User: The target is S-adenosylmethionine decarboxylase proenzyme from Betaproteobacteria: MQLAGQHCLLDVSGIDIEWAKDAVRIEALLREVAHAAGATIINSHFHTFGAGGGVTGVLLLAESHISIHTWPEHAYAALDIFMCGSHQIELALCLLKSKMQSDFININMINRGLPTNLN

The starting binder is a nanobody: QVQLQESGGGLVQPGGSLRLSCAASGGTLSDYAMSWVRQAPGEGREWVSSISKYDGSAFYADSVKGRFTIARDNVKNTLYLLMDSLKSDDTAVYYCAKLVIDSNNNLVLHWGQGTQVTVSS

The predicted pose of the binder on its target:
Amino acid sequence: MQLAGQHCLLDVSGIDIEWAKDAVRIEALLREVAHAAGATIINSHFHTFGAGGGVTGVLLLAESHISIHTWPEHAYAALDIFMCGSHQIELALCLLKSKMQSDFININMINRGLPTNLN
Amino acid sequence: QVQLQESGGGLVQPGGSLRLSCAASGGTLSDYAMSWVRQAPGEGREWVSSISKYDGSAFYADSVKGRFTIARDNVKNTLYLLMDSLKSDDTAVYYCAKLVIDSNNNLVLHWGQGTQVTVSS
Repeated sequence: MQLAGQHCLLDVSGIDIEWAKDAVRIEALLREVAHAAGATIINSHFHTFGAGGGVTGVLLLAESHISIHTWPEHAYAALDIFMCGSHQIELALCLLKSKMQSDFININMINRGLPTNLN
Repeated sequence: QVQLQESGGGLVQPGGSLRLSCAASGGTLSDYAMSWVRQAPGEGREWVSSISKYDGSAFYADSVKGRFTIARDNVKNTLYLLMDSLKSDDTAVYYCAKLVIDSNNNLVLHWGQGTQVTVSS
């Protein structure tokens, strides 16, 4: 009987437009977020669409992941953070909120894992 | 709701030491993962250190690793940041931080007024 963790879906609005186009700065922030939560980074892949387009990317962690897709034309990013242990995701969210220059971050949290007994 | 109050800052010479405190009221500090963040004038917020609620594991930014120690005293309901070998780059307002999700599912940081640390040359 074990649970995988929490999956956090984030809608981030009012972000800095130049940041939203910059895969290097985006990756740097997500690496700092993972480090603050005590996660071990395995690998990453970030793709820039170029010419004013956004970034899509993933940061692979030993027991979880973080992904992002940005829309500079809407000053918006969609992030998801999957982490084992609720304290790790709370630390990740705290740093993310403290570092992102955004107007609002809306969150939907989903518990992941095998169901125990449904009825 | 948890209320946080930072203290212990001050003026110190390079190489000196300080201990910051973060007193919590209205809730139990050990129920939460806690962080220290800092902000120098004209700069963005910088994460300093975090402590896990589950096993007390501590994590540090590279800029402070080996010099700062985060600790929690559950009896006093207080978080500490022990700062050694202070440098001018450590000058900032220091905050202890807890994340709150409000009734509209918006992320809101909860921290006190902060405590000023000034390392003068």

Where do they meet?

Advisor: The nanobody's CDR2, CDR3 and framework residue Trp47 cover a target helix bearing Glu90, Leu91, Leu93, Cys94, Leu95 and Lys97. CDR3 also pairs, backbone to backbone, with a target strand at Ile105 and Ile107. Numbering is sequential along each chain, not by an antibody scheme. All structures and binding effects here are computed, and none is a laboratory measurement.

User: Call the best design so far the template. What do L99Y and L109R do to it in the first round?

Advisor: Both are in CDR3, where Leu99 touches target Leu93, Cys94 and Lys97, and Leu109 touches target Lys97 and Ser98. The pair is computed to be unfavorable. Tyr99 hydrogen-bonds to target Ser98 but leaves Leu93, while Arg109 keeps only Lys97. Lost nonpolar contact may be the cost, though neither edit can be singled out.

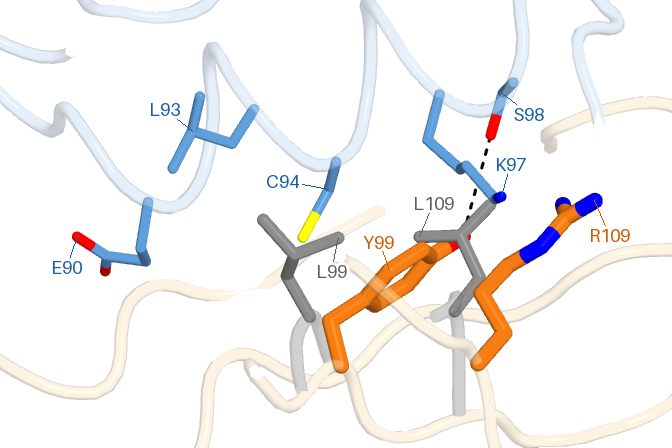
L99Y and L109R near target Leu93, Cys94, Lys97 and Ser98, with old side chains gray, new ones orange and target residues blue. Here and below, any dashes link polar atoms that lie close in one sampled model; the text goes by what most predictions agree on, which may be fewer bonds.

User: What about S50T in CDR2?

Advisor: Ser50 rests against target Leu91. The edit is predicted to be tolerated, with no real gain, so the template stays. Thr50 touches the same leucine. Binder Ser52 and Lys53 gain hydrogen bonds to target Glu90, perhaps offset by lost contacts with target His87 and Gly38.

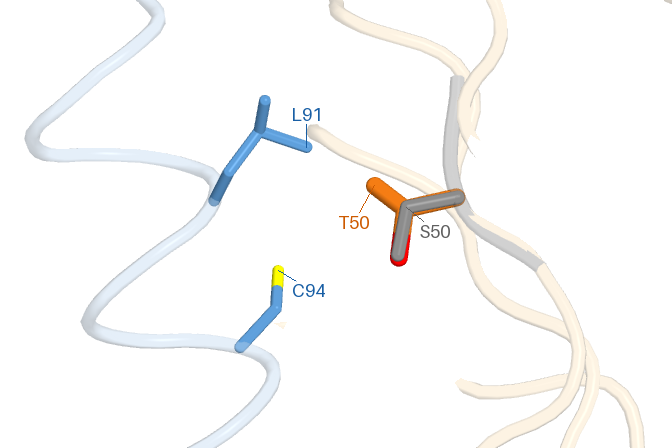
S50T beside target Leu91 and Cys94, with the old binder overlaid on the new pose.

User: And Y54I with L99D?

Advisor: Tyr54 in CDR2 lies against target Ser86 and His87, and Leu99 spans target Leu93, Cys94 and Lys97. Together the edits are predicted to be damaging. Ile54 keeps only His87, and Asp99 only Cys94, with a hydrogen bond to its backbone. Burying a charge on a nonpolar patch is probably costly, but either edit could contribute.

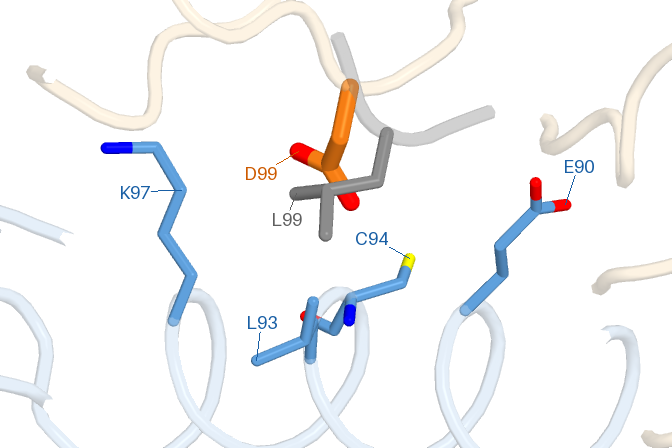
L99D among target Glu90, Leu93, Cys94 and Lys97.

User: How do M34W and L107F fare?

Advisor: Met34 in CDR1 has no steady target contact, whereas Leu107 in CDR3 nestles among target Leu93, Lys97, Ile105 and Ile107 and pairs with the Ile105 backbone. This round is computed to be strongly unfavorable. The binder can no longer be placed reliably, so there are no contacts to interpret. Phenylalanine might overfill the pocket, or tryptophan might disturb the nanobody's core.

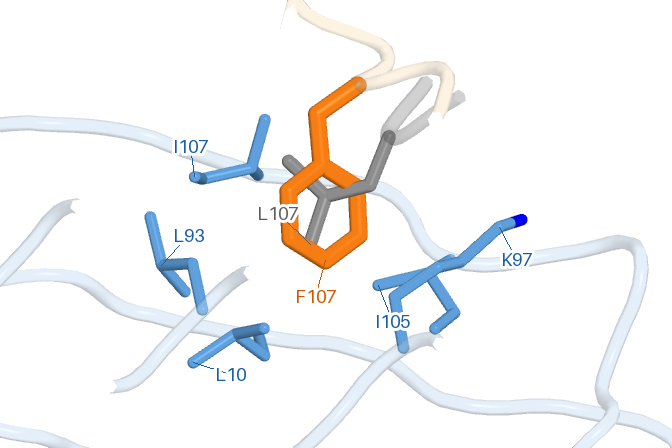
L107F with target Leu10, Leu93, Lys97, Ile105 and Ile107.

User: What does L109F do?

Advisor: Leu109 lies on target Lys97 and Ser98. The edit is predicted to be highly advantageous and enters the template. Phe109 touches target Cys94 and Lys97, while binder Trp47 picks up target Ser98 and CDR2 shifts its contacts toward target Leu91 and His35. The broad ring likely covers the helix more fully.

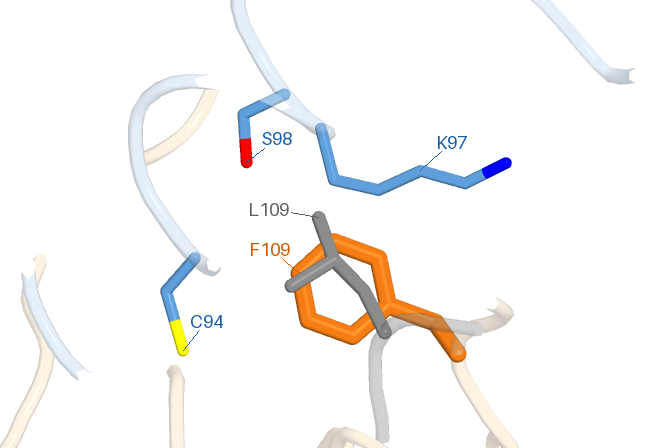
L109F beside target Cys94, Lys97 and Ser98.

User: And N106R in CDR3?

Advisor: The binder's Asn106 only grazes the target's Ile105 and Asn106. Arginine is computed to be neutral and is not kept. It hydrogen-bonds to target Asn106, but such a bond may do little more than replace one to water.

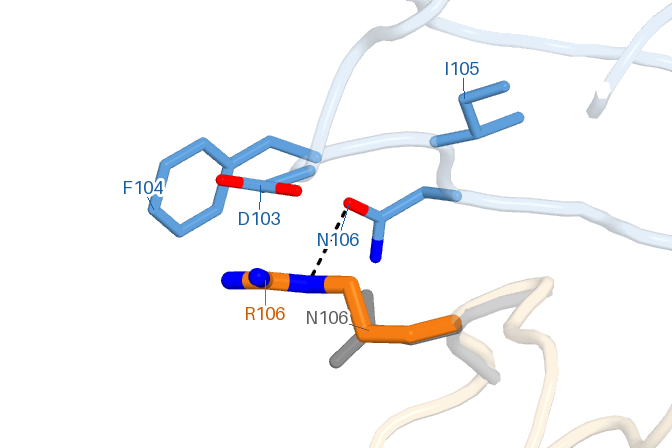
N106R near target Asp103, Phe104, Ile105 and Asn106.

User: What happens with S50F?

Advisor: In this template, Ser50 makes only faint contact with target Leu91 and Cys94. Phenylalanine here is predicted to be damaging. It reaches target Glu90 and Leu91, but binder Trp47 and Ser52 each lose a contact, and binder Phe59 trades target His35 for Leu91. The ring may push its neighbors out of place.

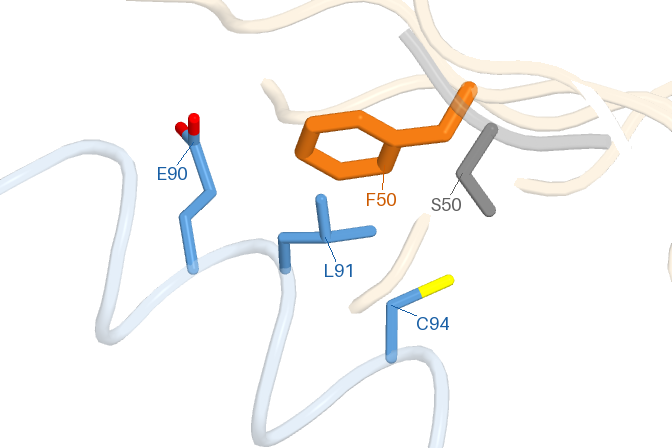
S50F beside target Glu90, Leu91 and Cys94.

User: How about D55K with I101P?

Advisor: Asp55 in CDR2 brushes target Gln88, and Ile101 in CDR3 leans on target Ile107. The combination is computed to be unfavorable. Lys55 finds no steady partner, while Pro101 still touches Ile107. Proline could strain the loop, or the charge reversal could matter; the contacts do not settle it.

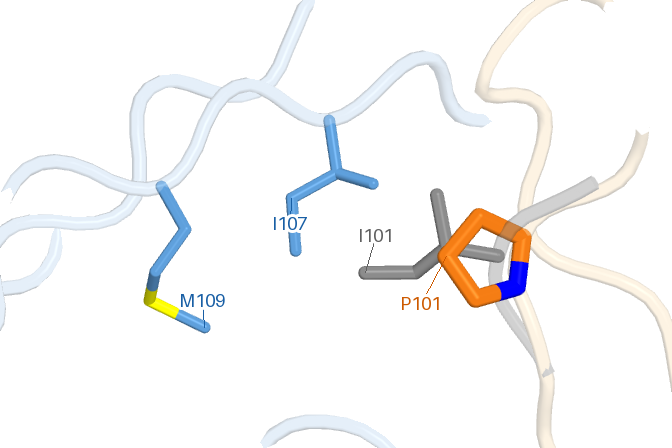
I101P near target Ile107 and Met109.

User: What does L99S do by itself?

Advisor: Leu99 still covers target Leu93, Cys94 and Lys97. Replacing it with serine is predicted to be severely damaging. Ser99 hardly reaches even Cys94. This lone edit suggests that the patch needs a sizable nonpolar side chain over it.

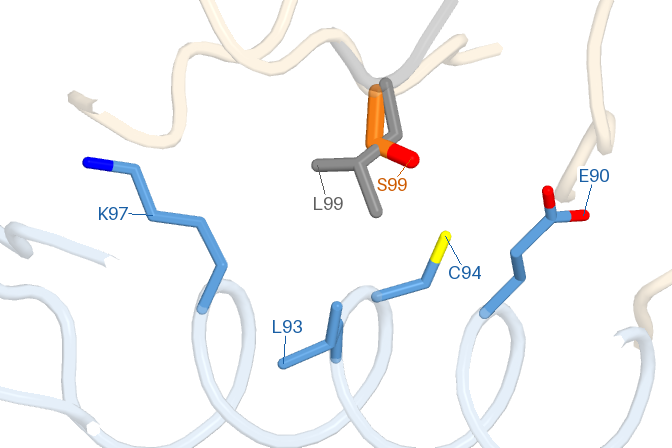
L99S with target Glu90, Leu93, Cys94 and Lys97.

User: And S50K?

Advisor: Ser50 sits just within reach of target Leu91 and Cys94. Lysine is computed to be very unfavorable. It lies against both residues but forms no salt bridge with nearby target Glu90, and binder Ser52 and Phe59 each lose a contact. Crowding plus an unpaired charge is a plausible cause.

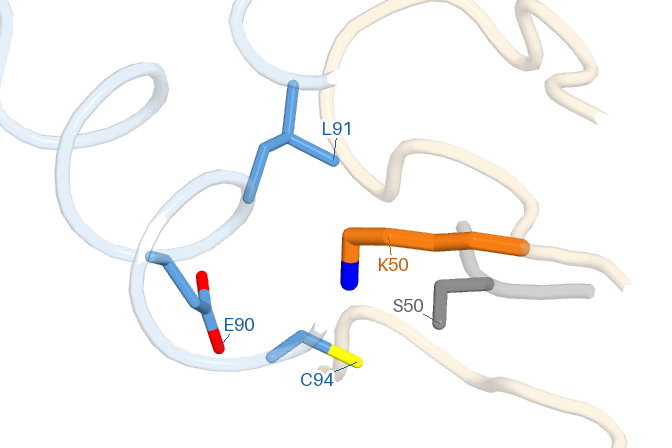
S50K near target Glu90, Leu91 and Cys94.

User: What about N105F in CDR3?

Advisor: Binder Asn105 uses its backbone to hydrogen-bond with target Asn106 and Ile107. The edit is predicted to be damaging. Phe105 touches target Met109, but both backbone bonds disappear. A bulky ring may suit this part of the loop poorly.

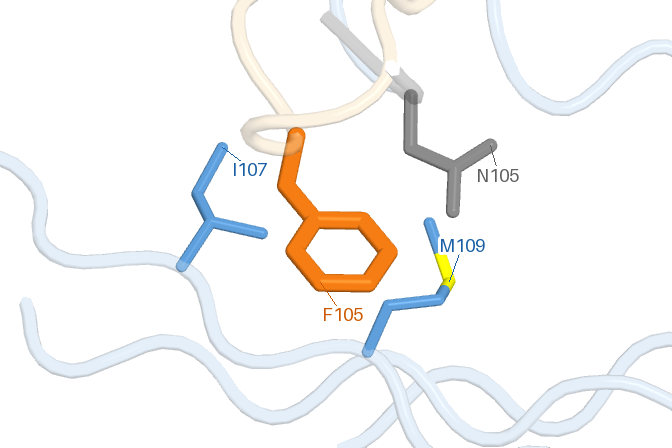
N105F by target Ile107 and Met109, with the old binder superimposed on the new pose.

User: How does F59Y fare?

Advisor: Phe59 in CDR2 contacts target His35, Ala36 and Leu95. Tyrosine is predicted to be tolerated without benefit, so the template stands. It gains a hydrogen bond to the His35 backbone and gives up Leu95, apparently an even trade.

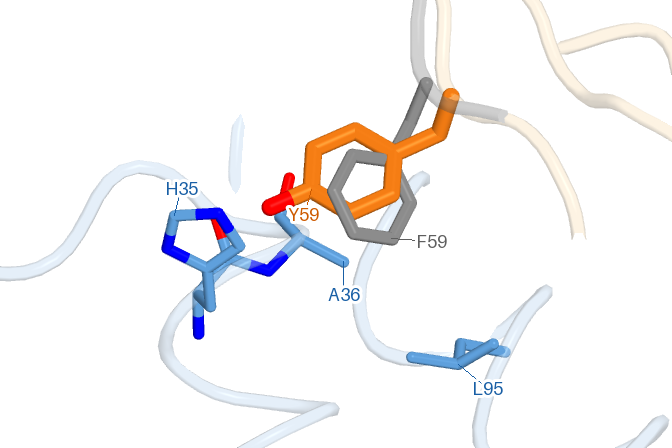
F59Y beside target His35, Ala36 and Leu95.

User: And N105H?

Advisor: This again replaces the asparagine whose backbone bonds to target Asn106 and Ile107. Histidine is computed to be unfavorable. Both bonds survive, and only binder Ser52's contact with target Leu91 is lost, so the contacts explain little. Broken strand pairing cannot account for both substitutions; perhaps asparagine better supports the loop's turn.

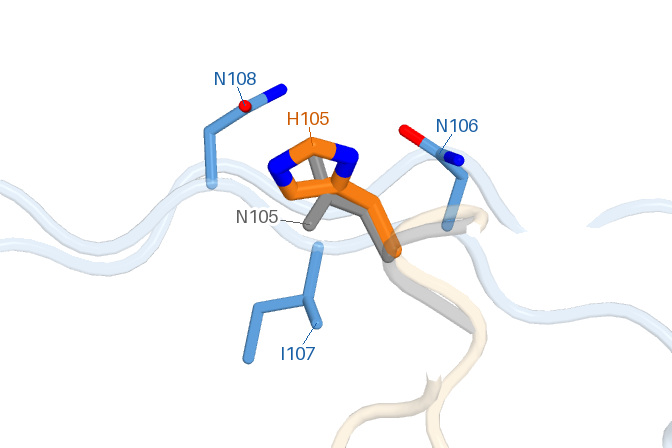
N105H alongside target Asn106, Ile107 and Asn108.

User: What do A33V and L99F do together?

Advisor: Ala33 in CDR1 touches target Glu90, and Leu99 lies over target Leu93, Cys94 and Lys97. The pair is computed to be favorable, and both join Phe109 in the template. Val33 reaches target Leu91 and Cys94 as well as Glu90, while Phe99 holds Leu93 and Cys94. Larger nonpolar groups probably fit the helix more snugly, though their separate shares are unknown.

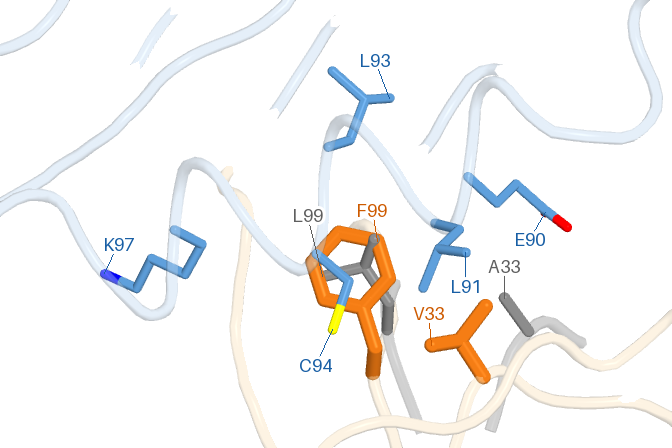
L99F and A33V with target Glu90, Leu91, Leu93, Cys94 and Lys97.

User: What about F99Q?

Advisor: Phe99 rests on target Leu93 and Cys94. This round is predicted to be highly damaging. Gln99 hydrogen-bonds to the target backbone at Glu90 and Cys94 but loses Leu93. As with tyrosine and aspartate, new polar bonds seem a poor substitute for that nonpolar contact.

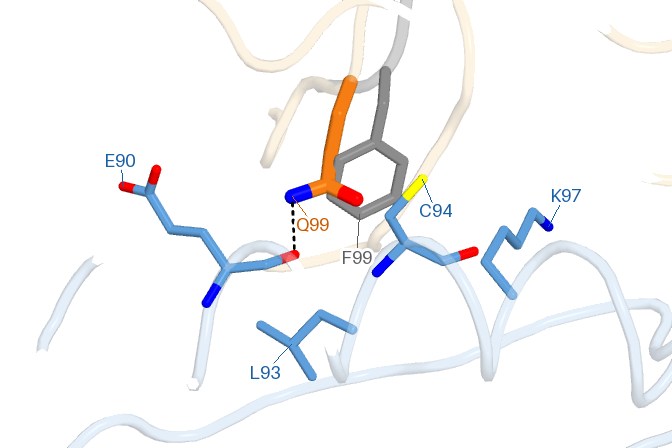
F99Q among target Glu90, Leu93, Cys94 and Lys97.

User: How does S50T fare on the present template?

Advisor: Ser50 now skims target Leu91, Cys94, Leu95 and Ser98. The edit is predicted to be advantageous and is carried forward. Thr50 settles against target Leu95, binder Ser52 regains target Leu91, and binder Tyr54 touches target Gln88 and hydrogen-bonds to the Glu90 backbone. The same edit is neutral on the starting design, so the intervening edits may create a fit for its extra methyl group.

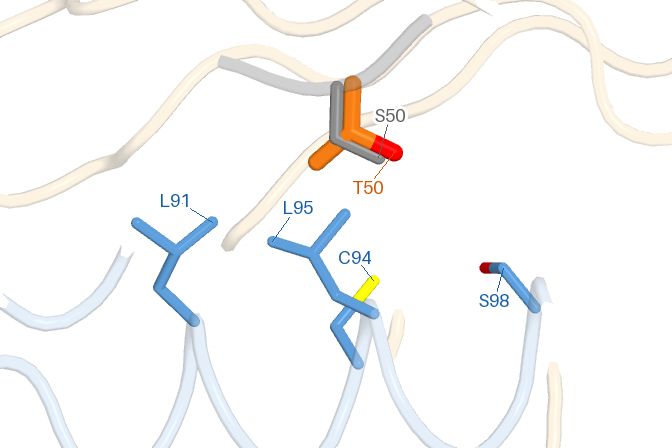
S50T with target Leu91, Cys94, Leu95 and Ser98.

User: And F99M with F109I?

Advisor: Phe99 touches target Leu93 and Cys94, and Phe109 touches target Cys94 and Lys97. Exchanging both is computed to be strongly unfavorable. Met99 keeps its predecessor's partners and adds target Glu90, but Ile109 loses Cys94, and binder Trp47 loses target Ser98 and Lys99. Flat rings may cover this helix better than aliphatic chains, although the two effects cannot be separated.

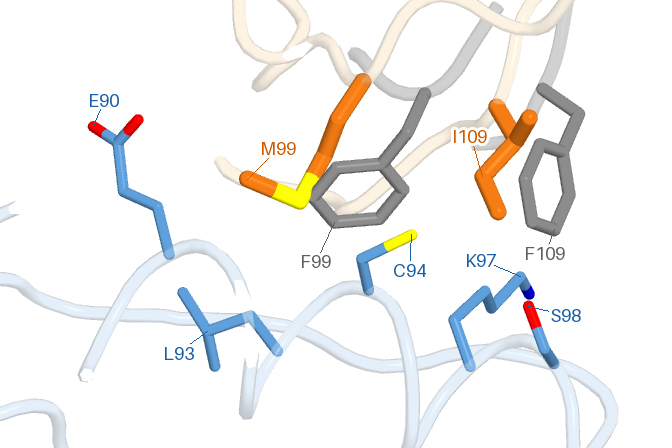
F99M and F109I near target Glu90, Leu93, Cys94, Lys97 and Ser98.

User: What does K53H do?

Advisor: Lys53 in CDR2 forms a salt bridge with target Glu90. Histidine is predicted to be tolerated, with no gain, and is not adopted. His53 scarcely reaches Glu90, and binder Tyr54 also loses its hold on that residue. These interactions seem to add little, possibly because water competes for them.

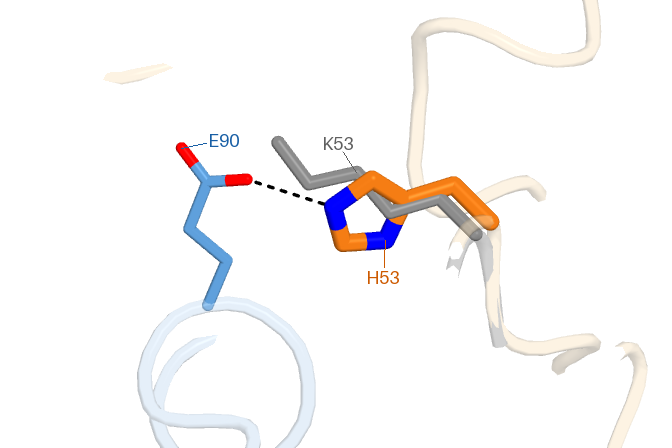
K53H beside target Glu90.

User: Which design comes out best overall?

Advisor: The template carrying A33V, S50T, L99F and L109F is computed to be far more favorable than the start, with a confidently modelled interface. Its sequence is: QVQLQESGGGLVQPGGSLRLSCAASGGTLSDYVMSWVRQAPGEGREWVSTISKYDGSAFYADSVKGRFTIARDNVKNTLYLLMDSLKSDDTAVYYCAKFVIDSNNNLVFHWGQGTQVTVSS

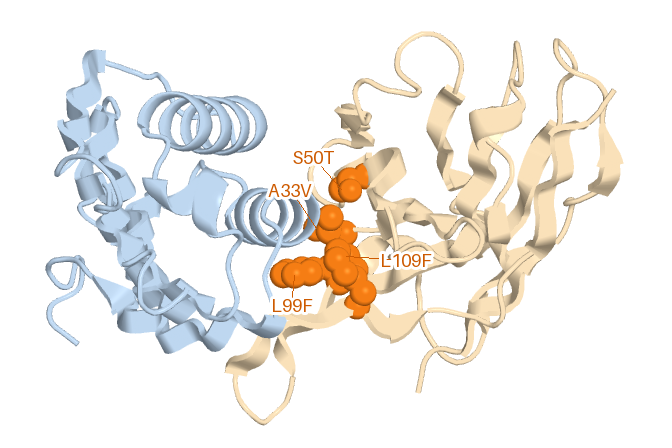
The whole final complex, with the target pale blue, the binder pale orange and side chains that differ from the start as orange spheres.

User: What does this target want from a binder?

Advisor: The predictions favor nonpolar cover for the target helix from Leu91 to Leu95. Phenylalanine suits binder positions 99 and 109, with the clearest single gain at 109. Compact side chains fit alongside them: valine at 33, tested only together with Phe99, and threonine at 50, which helps once the other edits are present. Binder Trp47 and Phe59 extend this surface, and Ser52, Tyr54 and Asp55 add hydrogen bonds at target Gln88 and Glu90.

They also favor keeping CDR3 paired with the target strand, with binder Asn105 retained and Leu107 between helix and strand. Binder positions 53, 59 and 106 each accept the one alternative tried.

The predictions argue against small or polar residues at binder position 99, bulky or charged ones at 50, and rings at 105. Above all, they disfavor giving up nonpolar contact around target Leu93 and Cys94 in exchange for a hydrogen bond.